The binder, a nanobody, covers a patch of its target, a recombinase, made up of a cysteine-containing loop and the helical segments around it. One segment offers histidine and isoleucine side chains, and another offers charged ones. All structures and binding effects described here are predicted by computation, and none has been measured.

Target sequence: MNKAEKEHMRRVAELGCIICGQPAELHHINNSTMGKRSSNYEVIPLCHIHHRNGGFGIAIHAGLRTWQENHGYEKDLLEEVKKRLELL

Starting binder sequence: QVQLQESGGGLVQAGGSLRLSCAASERISSFNSTGWYRQAPGKEREFVATIISEGLTEYADSVKGRFTISRDNAKNTVYLQMNSLKPEDTAVYYCAAFKRLRFLSERYWGQGTQVTVSS

Backbone model:
């Protein structure tokens, strides 16, 4: 992971959870367009509850489809992250 | 304008308990989360506990098992029950609320309440 990617990920994490604002982990969005893992620029910030520990419909790892229905699609949230970084 | 008012701070001996309250000027259910942060002298403000709109909670490792966050939606109040207090818990405690808006977010802070734990 290069210097620019590390700085990007740090800035995204500093936003806090995009859903609730609490301290965030980084979630690589589920984008396998070329059979690759998403890049280190394709991350959204989610707190532990919304990332992994919340139940179905609350944590993205507990069910992506329902989570997106409740909170927004990962691609749209990624665009939201980019916009928030521009406003900093 | 959203206002948050903390109360319940004070001086307590190590091992004692305090209960902090945070009264909000609007419904707590309108926030995506509410919670508590603290700042000790010469240190950065640090996360303590949160309750999200769905009712689930999270705690900093340093307070797990000793502190409990709760809310009373009818009273627009969030509580922090602090048990087994240590001198390291001495800080100004701030209530915080977060509201997610499309392409924007807002974070609100109370004025803080002092908690002092004597050894």
């Amino acid at each position: 992971m290069n210097k620019a990617e590390k700085e990007h990920m740090r800035r995204v994490a500093e936003l806090g959870c995009i859903i609730c604002g609490q301290p965030a982990e980084l979630h690589h969005i589920n984008n396998s367009t070329m059979g690759k893992r998403s890049s280190n620029y394709e991350v959204i910030p989610l707190c532990h509850i919304h990332h992994r520990n919340g139940g179905f419909g609350i944590a993205i790892h507990a069910g992506l489809r329902t989570w997106q229905e409740n909170h927004g699609y990962e691609k749209d949230l990624l665009e939201e992250v980019k916009k928030r970084l521009e406003l900093l | 304008q959203v206002q948050l008012q903390e109360s319940g701070g004070g001086l307590v001996q190590a091992g004692g308990s305090l209960r902090l309250s945070c009264a909000a000027s609007e419904r707590i259910s309108s926030f995506n989360s509410t919670g508590w942060y603290r700042q000790a002298p010469g240190k950065e403000r640090e996360f303590v506990a949160t309750i999200i709109s769905e009712g689930l909670t999270e705690y900093a490792d340093s307070v797990k098992g000793r502190f409990t966050i709760s809310r009373d939606n009818a009273k627009n109040t969030v509580y922090l029950q602090m048990n087994s207090l240590k001198p390291e818990d001495t800080a100004v405690y701030y209530c915080a609320a977060f509201k997610r808006l499309r392409f924007l977010s807002e974070r609100y802070w109370g004025q803080g309440t002092q908690v002092t734990v004597s050894s």

Numbering is sequential along each chain, with no antibody scheme applied. The binder's three variable loops (CDR1, CDR2 and CDR3) and part of its framework surround the target loop from Ile18 to Pro23. CDR2 also reaches the area of target Ile49, and CDR3 that of target Glu80. Each design mutates the parent sequence, meaning the best design so far, and is compared with it.

## Design 1

The mutations are Leu56Phe and Ser105Gln. In CDR2, Leu56 rests against target Ile49, Gly54 and Ile58, while Ser105 in CDR3 only grazes target Arg84. Predicted binding shows essentially no change, and the parent sequence stays.

Phe56 keeps leucine's partners. Gln105 hydrogen-bonds to target Arg84 and the Ile18 backbone, but binder Asn32 loses its bond to the target Ile19 backbone, so gains and losses may cancel.

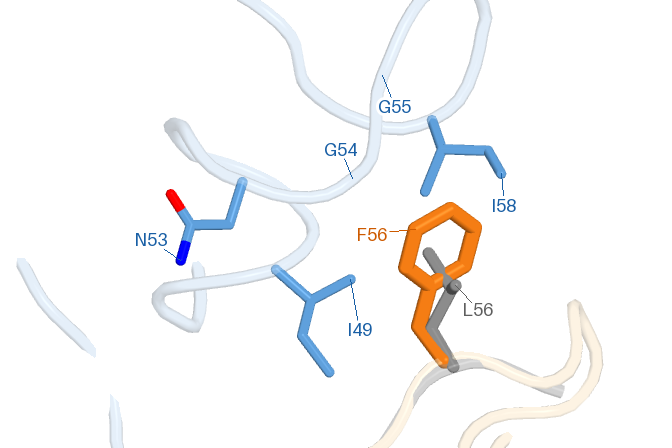
Leu56Phe, with the old side chain in gray, the new one in orange, and target residues including Ile49, Gly54 and Ile58 in blue. Each close-up shows one of several predicted models, with close polar atoms joined by dashes; the text goes by what most predictions agree on, which may be fewer bonds.

## Design 2

Phe98Met and Phe103His both alter CDR3, where Phe98 lies over target Cys20 and Gly21, and Phe103 against target Glu80 and Lys83. Together they yield a binder predicted to be far looser, and neither is kept.

The model cannot place this binder reliably. Flexible methionine may be a poor substitute for a flat ring against the loop, but either mutation could be responsible.

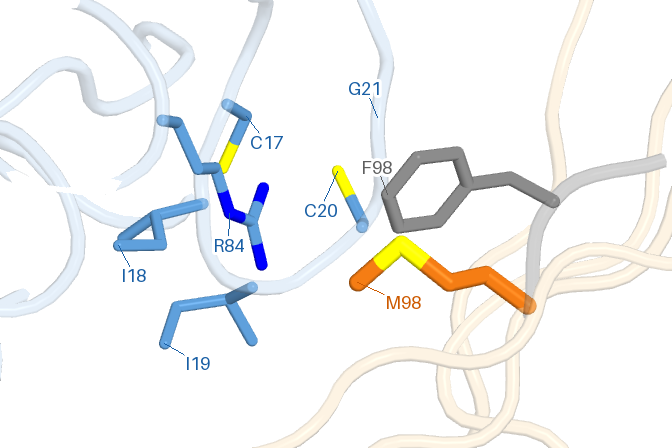
Phe98Met beside target residues Cys17 to Gly21.

## Design 3

Glu54Asp shortens a CDR2 side chain that touches target Ile58, and Leu56Ile reshapes the one against target Ile49, Gly54 and Ile58. The computed effect on binding is strongly unfavorable, so the parent sequence stands.

No dependable complex emerges. Even conservative swaps alter reach and branching, which may matter in this loop.

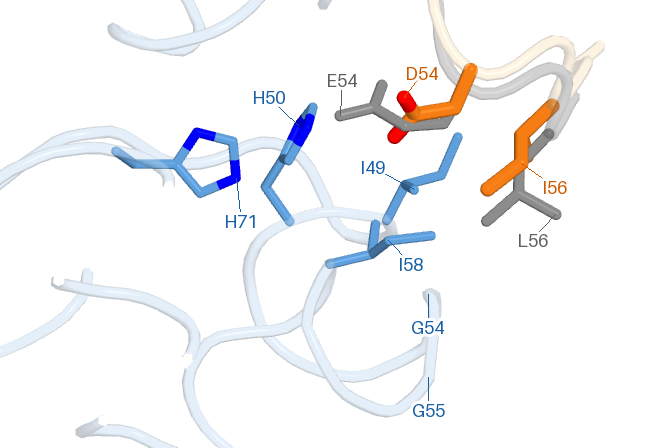
Leu56Ile and Glu54Asp near target Ile49, His50, Ile58 and His71.

## Design 4

Asn32Phe and Thr50Gln replace residues that hydrogen-bond to the target loop: Asn32 in CDR1 to the Ile19 backbone, and Thr50 in CDR2 to Gln22. The pair is predicted to be sharply affinity-reducing and is dropped.

The binder's position becomes uncertain. Both replacements are larger and plausibly crowd the loop.

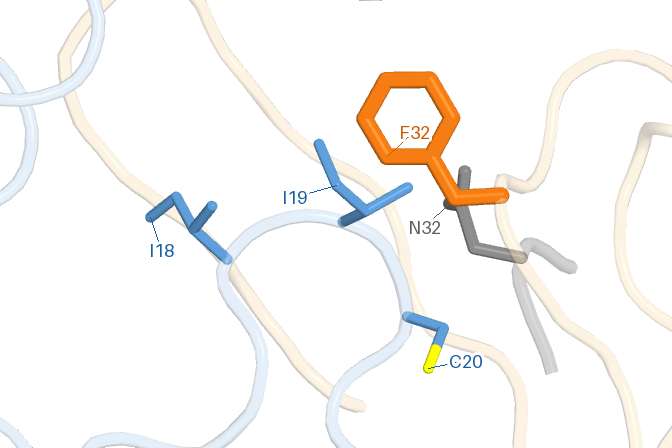
Asn32Phe beside target Ile18, Ile19 and Cys20.

## Design 5

Ile52Val trims a CDR2 side chain nestled against target Cys20, Ile49 and His50, and Ser105Ala removes a hydroxyl near target Arg84. Predicted affinity increases, and this becomes the parent sequence.

Val52 keeps the same partners, and Ala105 still only brushes Arg84. Binder Glu54, however, now lies against target His50 and hydrogen-bonds to it. The smaller valine may let CDR2 settle closer, though its effect cannot be separated from alanine's.

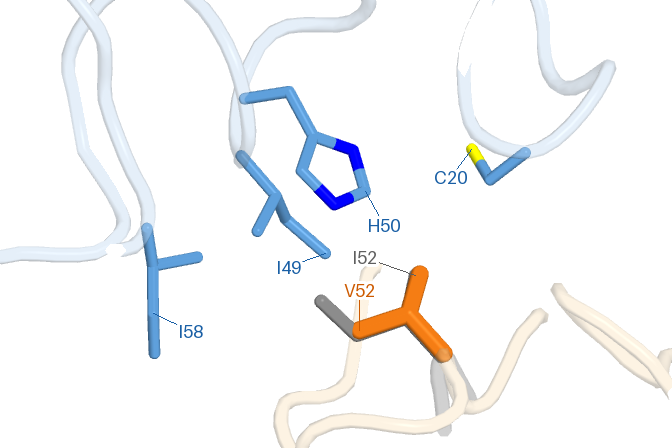
Ile52Val among target Cys20, Ile49, His50 and Ile58.

## Design 6

Leu104Phe and Arg107Phe put rings into CDR3. Leu104 skims target Arg84 and Leu87, while Arg107 lies on target Gly21 and hydrogen-bonds to the backbone there and at target Leu15. Modelled binding holds roughly steady, and the parent sequence is retained.

Phe104 remains peripheral. Phe107 loses the hydrogen bonds but still covers Gly21, and binder Phe47 gains contact with target Gln22. Packing may compensate for the lost bonds.

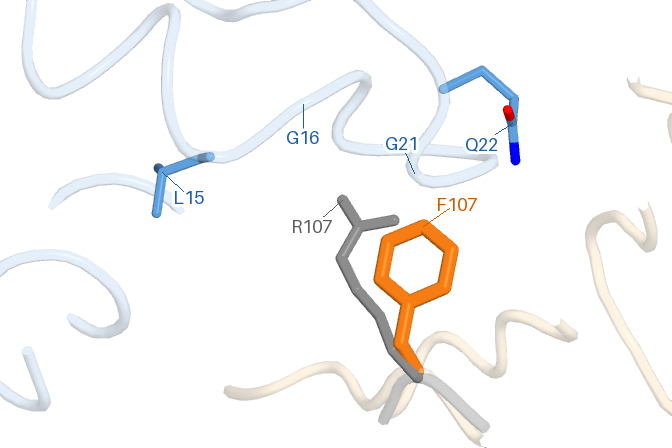
Arg107Phe near target Leu15, Gly16, Gly21 and Gln22.

## Design 7

Leu56Trp enlarges the residue on target Ile49, Gly54 and Ile58, while Arg107Ile replaces the arginine bonded to target Leu15 and Gly21. The prediction is a regression from the parent sequence, so both are discarded.

Trp56 extends its contacts to target Asn53 and Gly55, but Ile107 has no lasting hold on the target. Uncovering Gly21 may cost more than tryptophan adds, or the large ring may itself fit poorly.

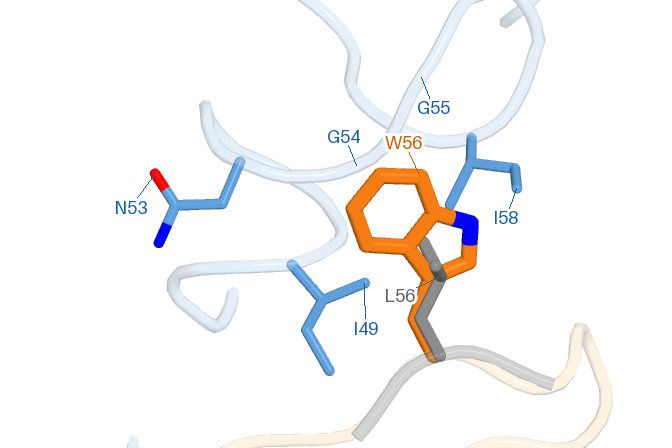
Leu56Trp with target Ile49, Asn53, Gly54, Gly55 and Ile58.

## Design 8

Glu54Met removes the carboxylate bonded to target His50, and Phe103Asp replaces the ring resting on target Glu80. These mutations yield a much looser binder in the prediction and are not carried forward.

There is no trustworthy structure to inspect. Methionine cannot reproduce glutamate's hydrogen bond, and aspartate would bring negative charge toward Glu80, so both could contribute.

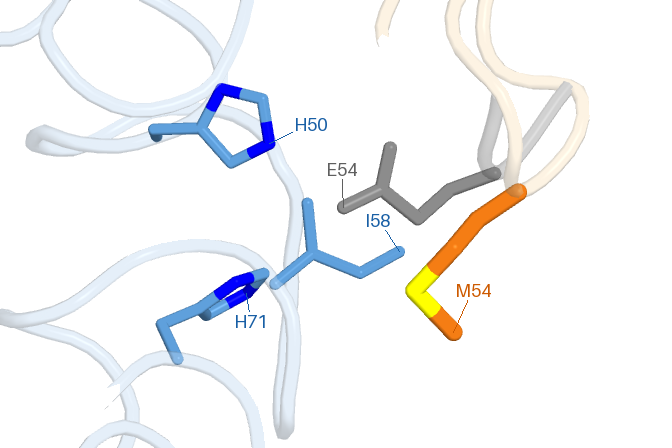
Glu54Met near target His50, Ile58 and His71.

## Design 9

Glu54His and Glu58Gln remove negative charges from CDR2, where Glu54 meets target His50 and Ile58, and Glu58 leans on target Ile49. The computed verdict on binding is strongly unfavorable, and the parent sequence is unchanged.

The model finds no convincing placement. This histidine-bearing part of the target may prefer acidic partners.

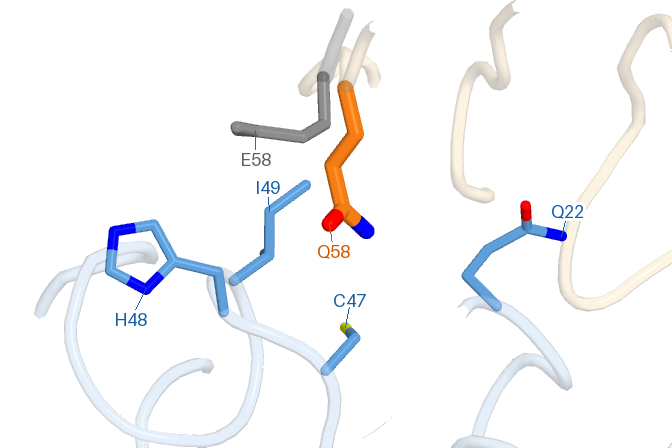
Glu58Gln beside target Gln22, His48 and Ile49.

## Design 10

Glu58Asp and Phe103Val shrink the side chains touching target Ile49 and Glu80, respectively. The pair is predicted to be affinity-enhancing, and both mutations join the parent sequence.

Asp58 stays on Ile49 and adds a hydrogen bond to target His48. Val103 touches target Lys83, and binder Leu104 now settles against target Leu87. The shorter acid may be better placed for the histidine, and valine may let CDR3 approach the helix, but neither is tested alone.

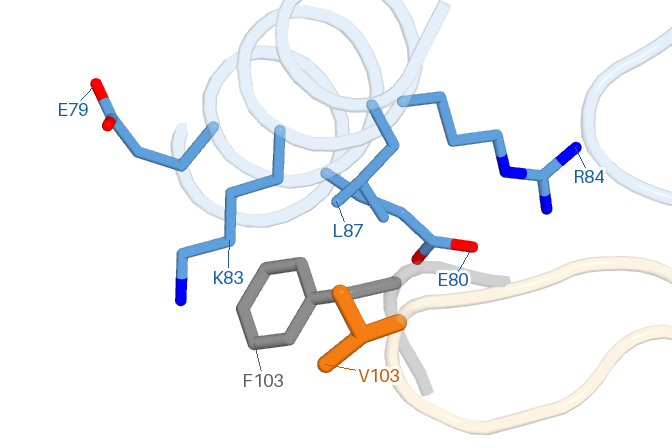
Phe103Val near target Glu80, Lys83, Arg84 and Leu87.

## Design 11

Ser33Tyr and Phe98Glu both face the target loop. Ser33 in CDR1 hydrogen-bonds to target Gln22 and the Cys20 backbone, and Phe98 covers target Cys20 and Gly21. Expected affinity decreases steeply, and the design is set aside.

Its binding geometry is unresolved. Tyrosine may be too bulky for serine's place, and glutamate would probably bury a charge without a partner.

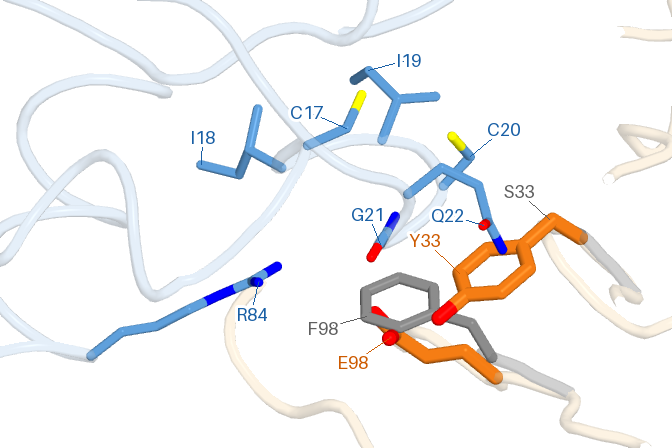
Phe98Glu and Ser33Tyr, overlaid on the parent's pose, with target Cys17 to Gln22.

## Design 12

Asp58Ser changes the residue meeting target His48 and Ile49, and Phe98Asn replaces the ring over target Cys20 and Gly21. Predicted binding deteriorates greatly, so the parent sequence remains.

Ser58 still bonds to His48 but leaves Ile49. Asn98 keeps the ring's partners and bonds to the Cys20 backbone, and binder Asn32 bonds to the target Ile19 backbone. Elsewhere, binder Arg100 loses its salt bridge to target Glu80, Leu104 leaves target Leu87, and Arg107 releases target Leu15. The new hydrogen bonds apparently cannot repay this wider loosening of CDR3.

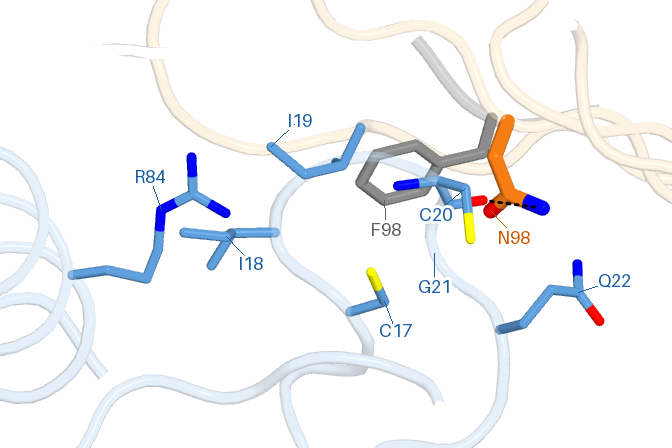
Phe98Asn with target Cys17 to Gln22 and Arg84.

## Design 13

Asn32Tyr enlarges a residue touching target Cys20, while Phe98Leu puts an aliphatic side chain in place of the ring on target Cys20 and Gly21. The result is a large predicted regression, and neither is adopted.

The model gives no reliable arrangement. Hydrophobicity alone may be insufficient at position 98, although crowding by tyrosine could equally explain the loss.

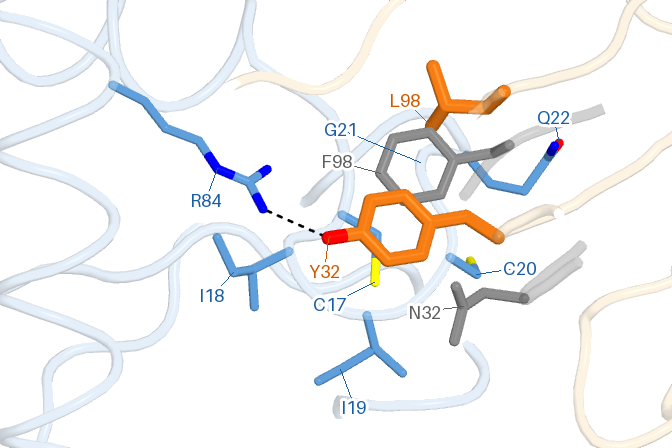
Phe98Leu and Asn32Tyr beside target Cys17 to Gln22.

## Design 14

Ser33Leu replaces the serine bonded to target Cys20 and Gln22. Arg100Phe replaces a CDR3 arginine that lies on target Ile19, bonds to the target His71 backbone and pairs with target Glu80. The mutations yield a binder expected to be far looser and are rejected.

The complex is too uncertain to show new contacts. Neither new side chain can make those polar interactions, which may outweigh any relief of repulsion between binder Arg100 and target Arg84.

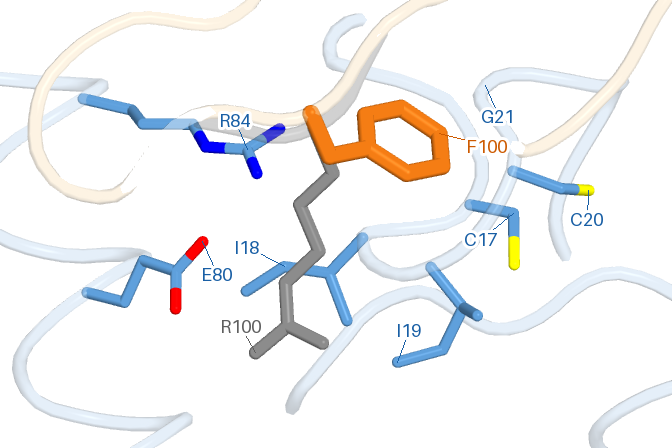
Arg100Phe, overlaid on the parent's pose, with target Ile19, Glu80 and Arg84.

## Design 15

Phe98Ile exchanges the ring on target Cys20 and Gly21 for a branched chain, and Arg100Lys swaps target Glu80's partner for another positive residue. The predicted effect on binding is heavily unfavorable, and the parent sequence is kept.

No well-defined complex results. Lysine preserves charge but lacks arginine's broad hydrogen-bonding group, though losing Phe98 could be enough on its own.

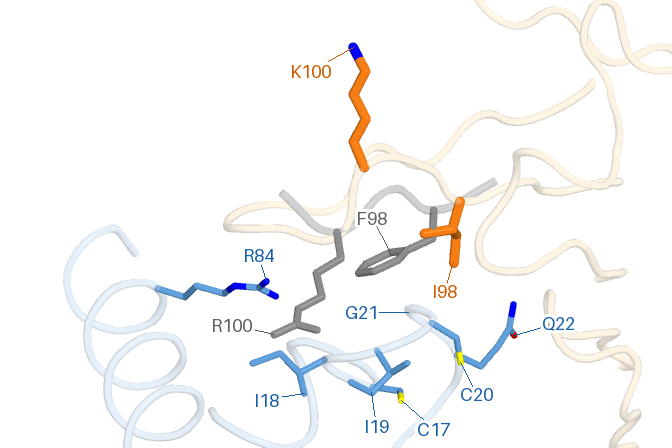
Phe98Ile and Arg100Lys with target Cys17 to Gln22 and Arg84.

## Design 16

Leu56Pro alters the residue on target Ile49, Gly54 and Ile58, and Glu106Tyr a CDR3 residue with no persistent target contact. The pair is computed to be affinity-enhancing and is carried forward.

Pro56 keeps both isoleucine contacts but loses Gly54, and Tyr106 finds no stable partner. Binder Glu54 gains a hydrogen bond to target His71, Arg100 switches its backbone partner from target His71 to Ile18, and Leu104 leaves target Leu87. Proline may stiffen CDR2 in a useful shape, but the contacts do not show which mutation helps.

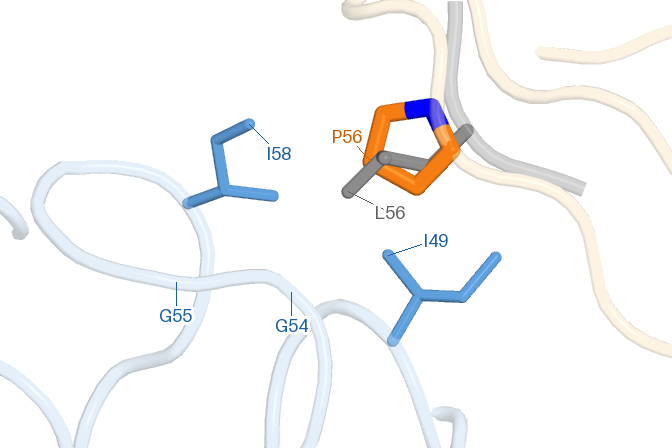
Leu56Pro beside target Ile49, Gly54, Gly55 and Ile58.

## What this target wants from a binder

Design 16 is the best overall, with a confidently modelled interface and far better predicted binding than the start. It carries Ile52Val, Leu56Pro, Glu58Asp, Phe103Val, Ser105Ala and Glu106Tyr.

Final binder sequence: QVQLQESGGGLVQAGGSLRLSCAASERISSFNSTGWYRQAPGKEREFVATIVSEGPTDYADSVKGRFTISRDNAKNTVYLQMNSLKPEDTAVYYCAAFKRLRVLAYRYWGQGTQVTVSS

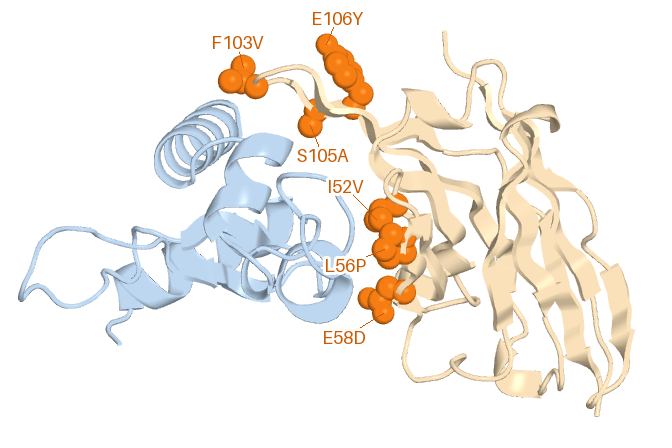
The final complex, with the target in pale blue, the binder in pale orange, and side chains that differ from the start as orange spheres.

The predictions favor preserving the grip on the target loop. Small polar residues at binder positions 32, 33 and 50 fit around target Cys20 and Gln22, supported by framework Tyr37 and Phe47, which are never mutated. Binder Phe98 lays an aromatic ring over target Cys20 and Gly21, and Arg100 links the loop to target Glu80. Position 107 appears to need a side chain that covers target Gly21, as arginine and phenylalanine do.

Around that core, the predictions favor binder Glu54 and Asp58 facing the target's histidines, with compact nonpolar residues at 52, 56, 103 and 105. They argue against replacing Phe98, Arg100 or Glu54, adding bulk at 32, 33 or 50, neutralizing position 58, or placing an acid beside target Glu80. Because every mutation comes paired with another, each of these single-position preferences remains an inference.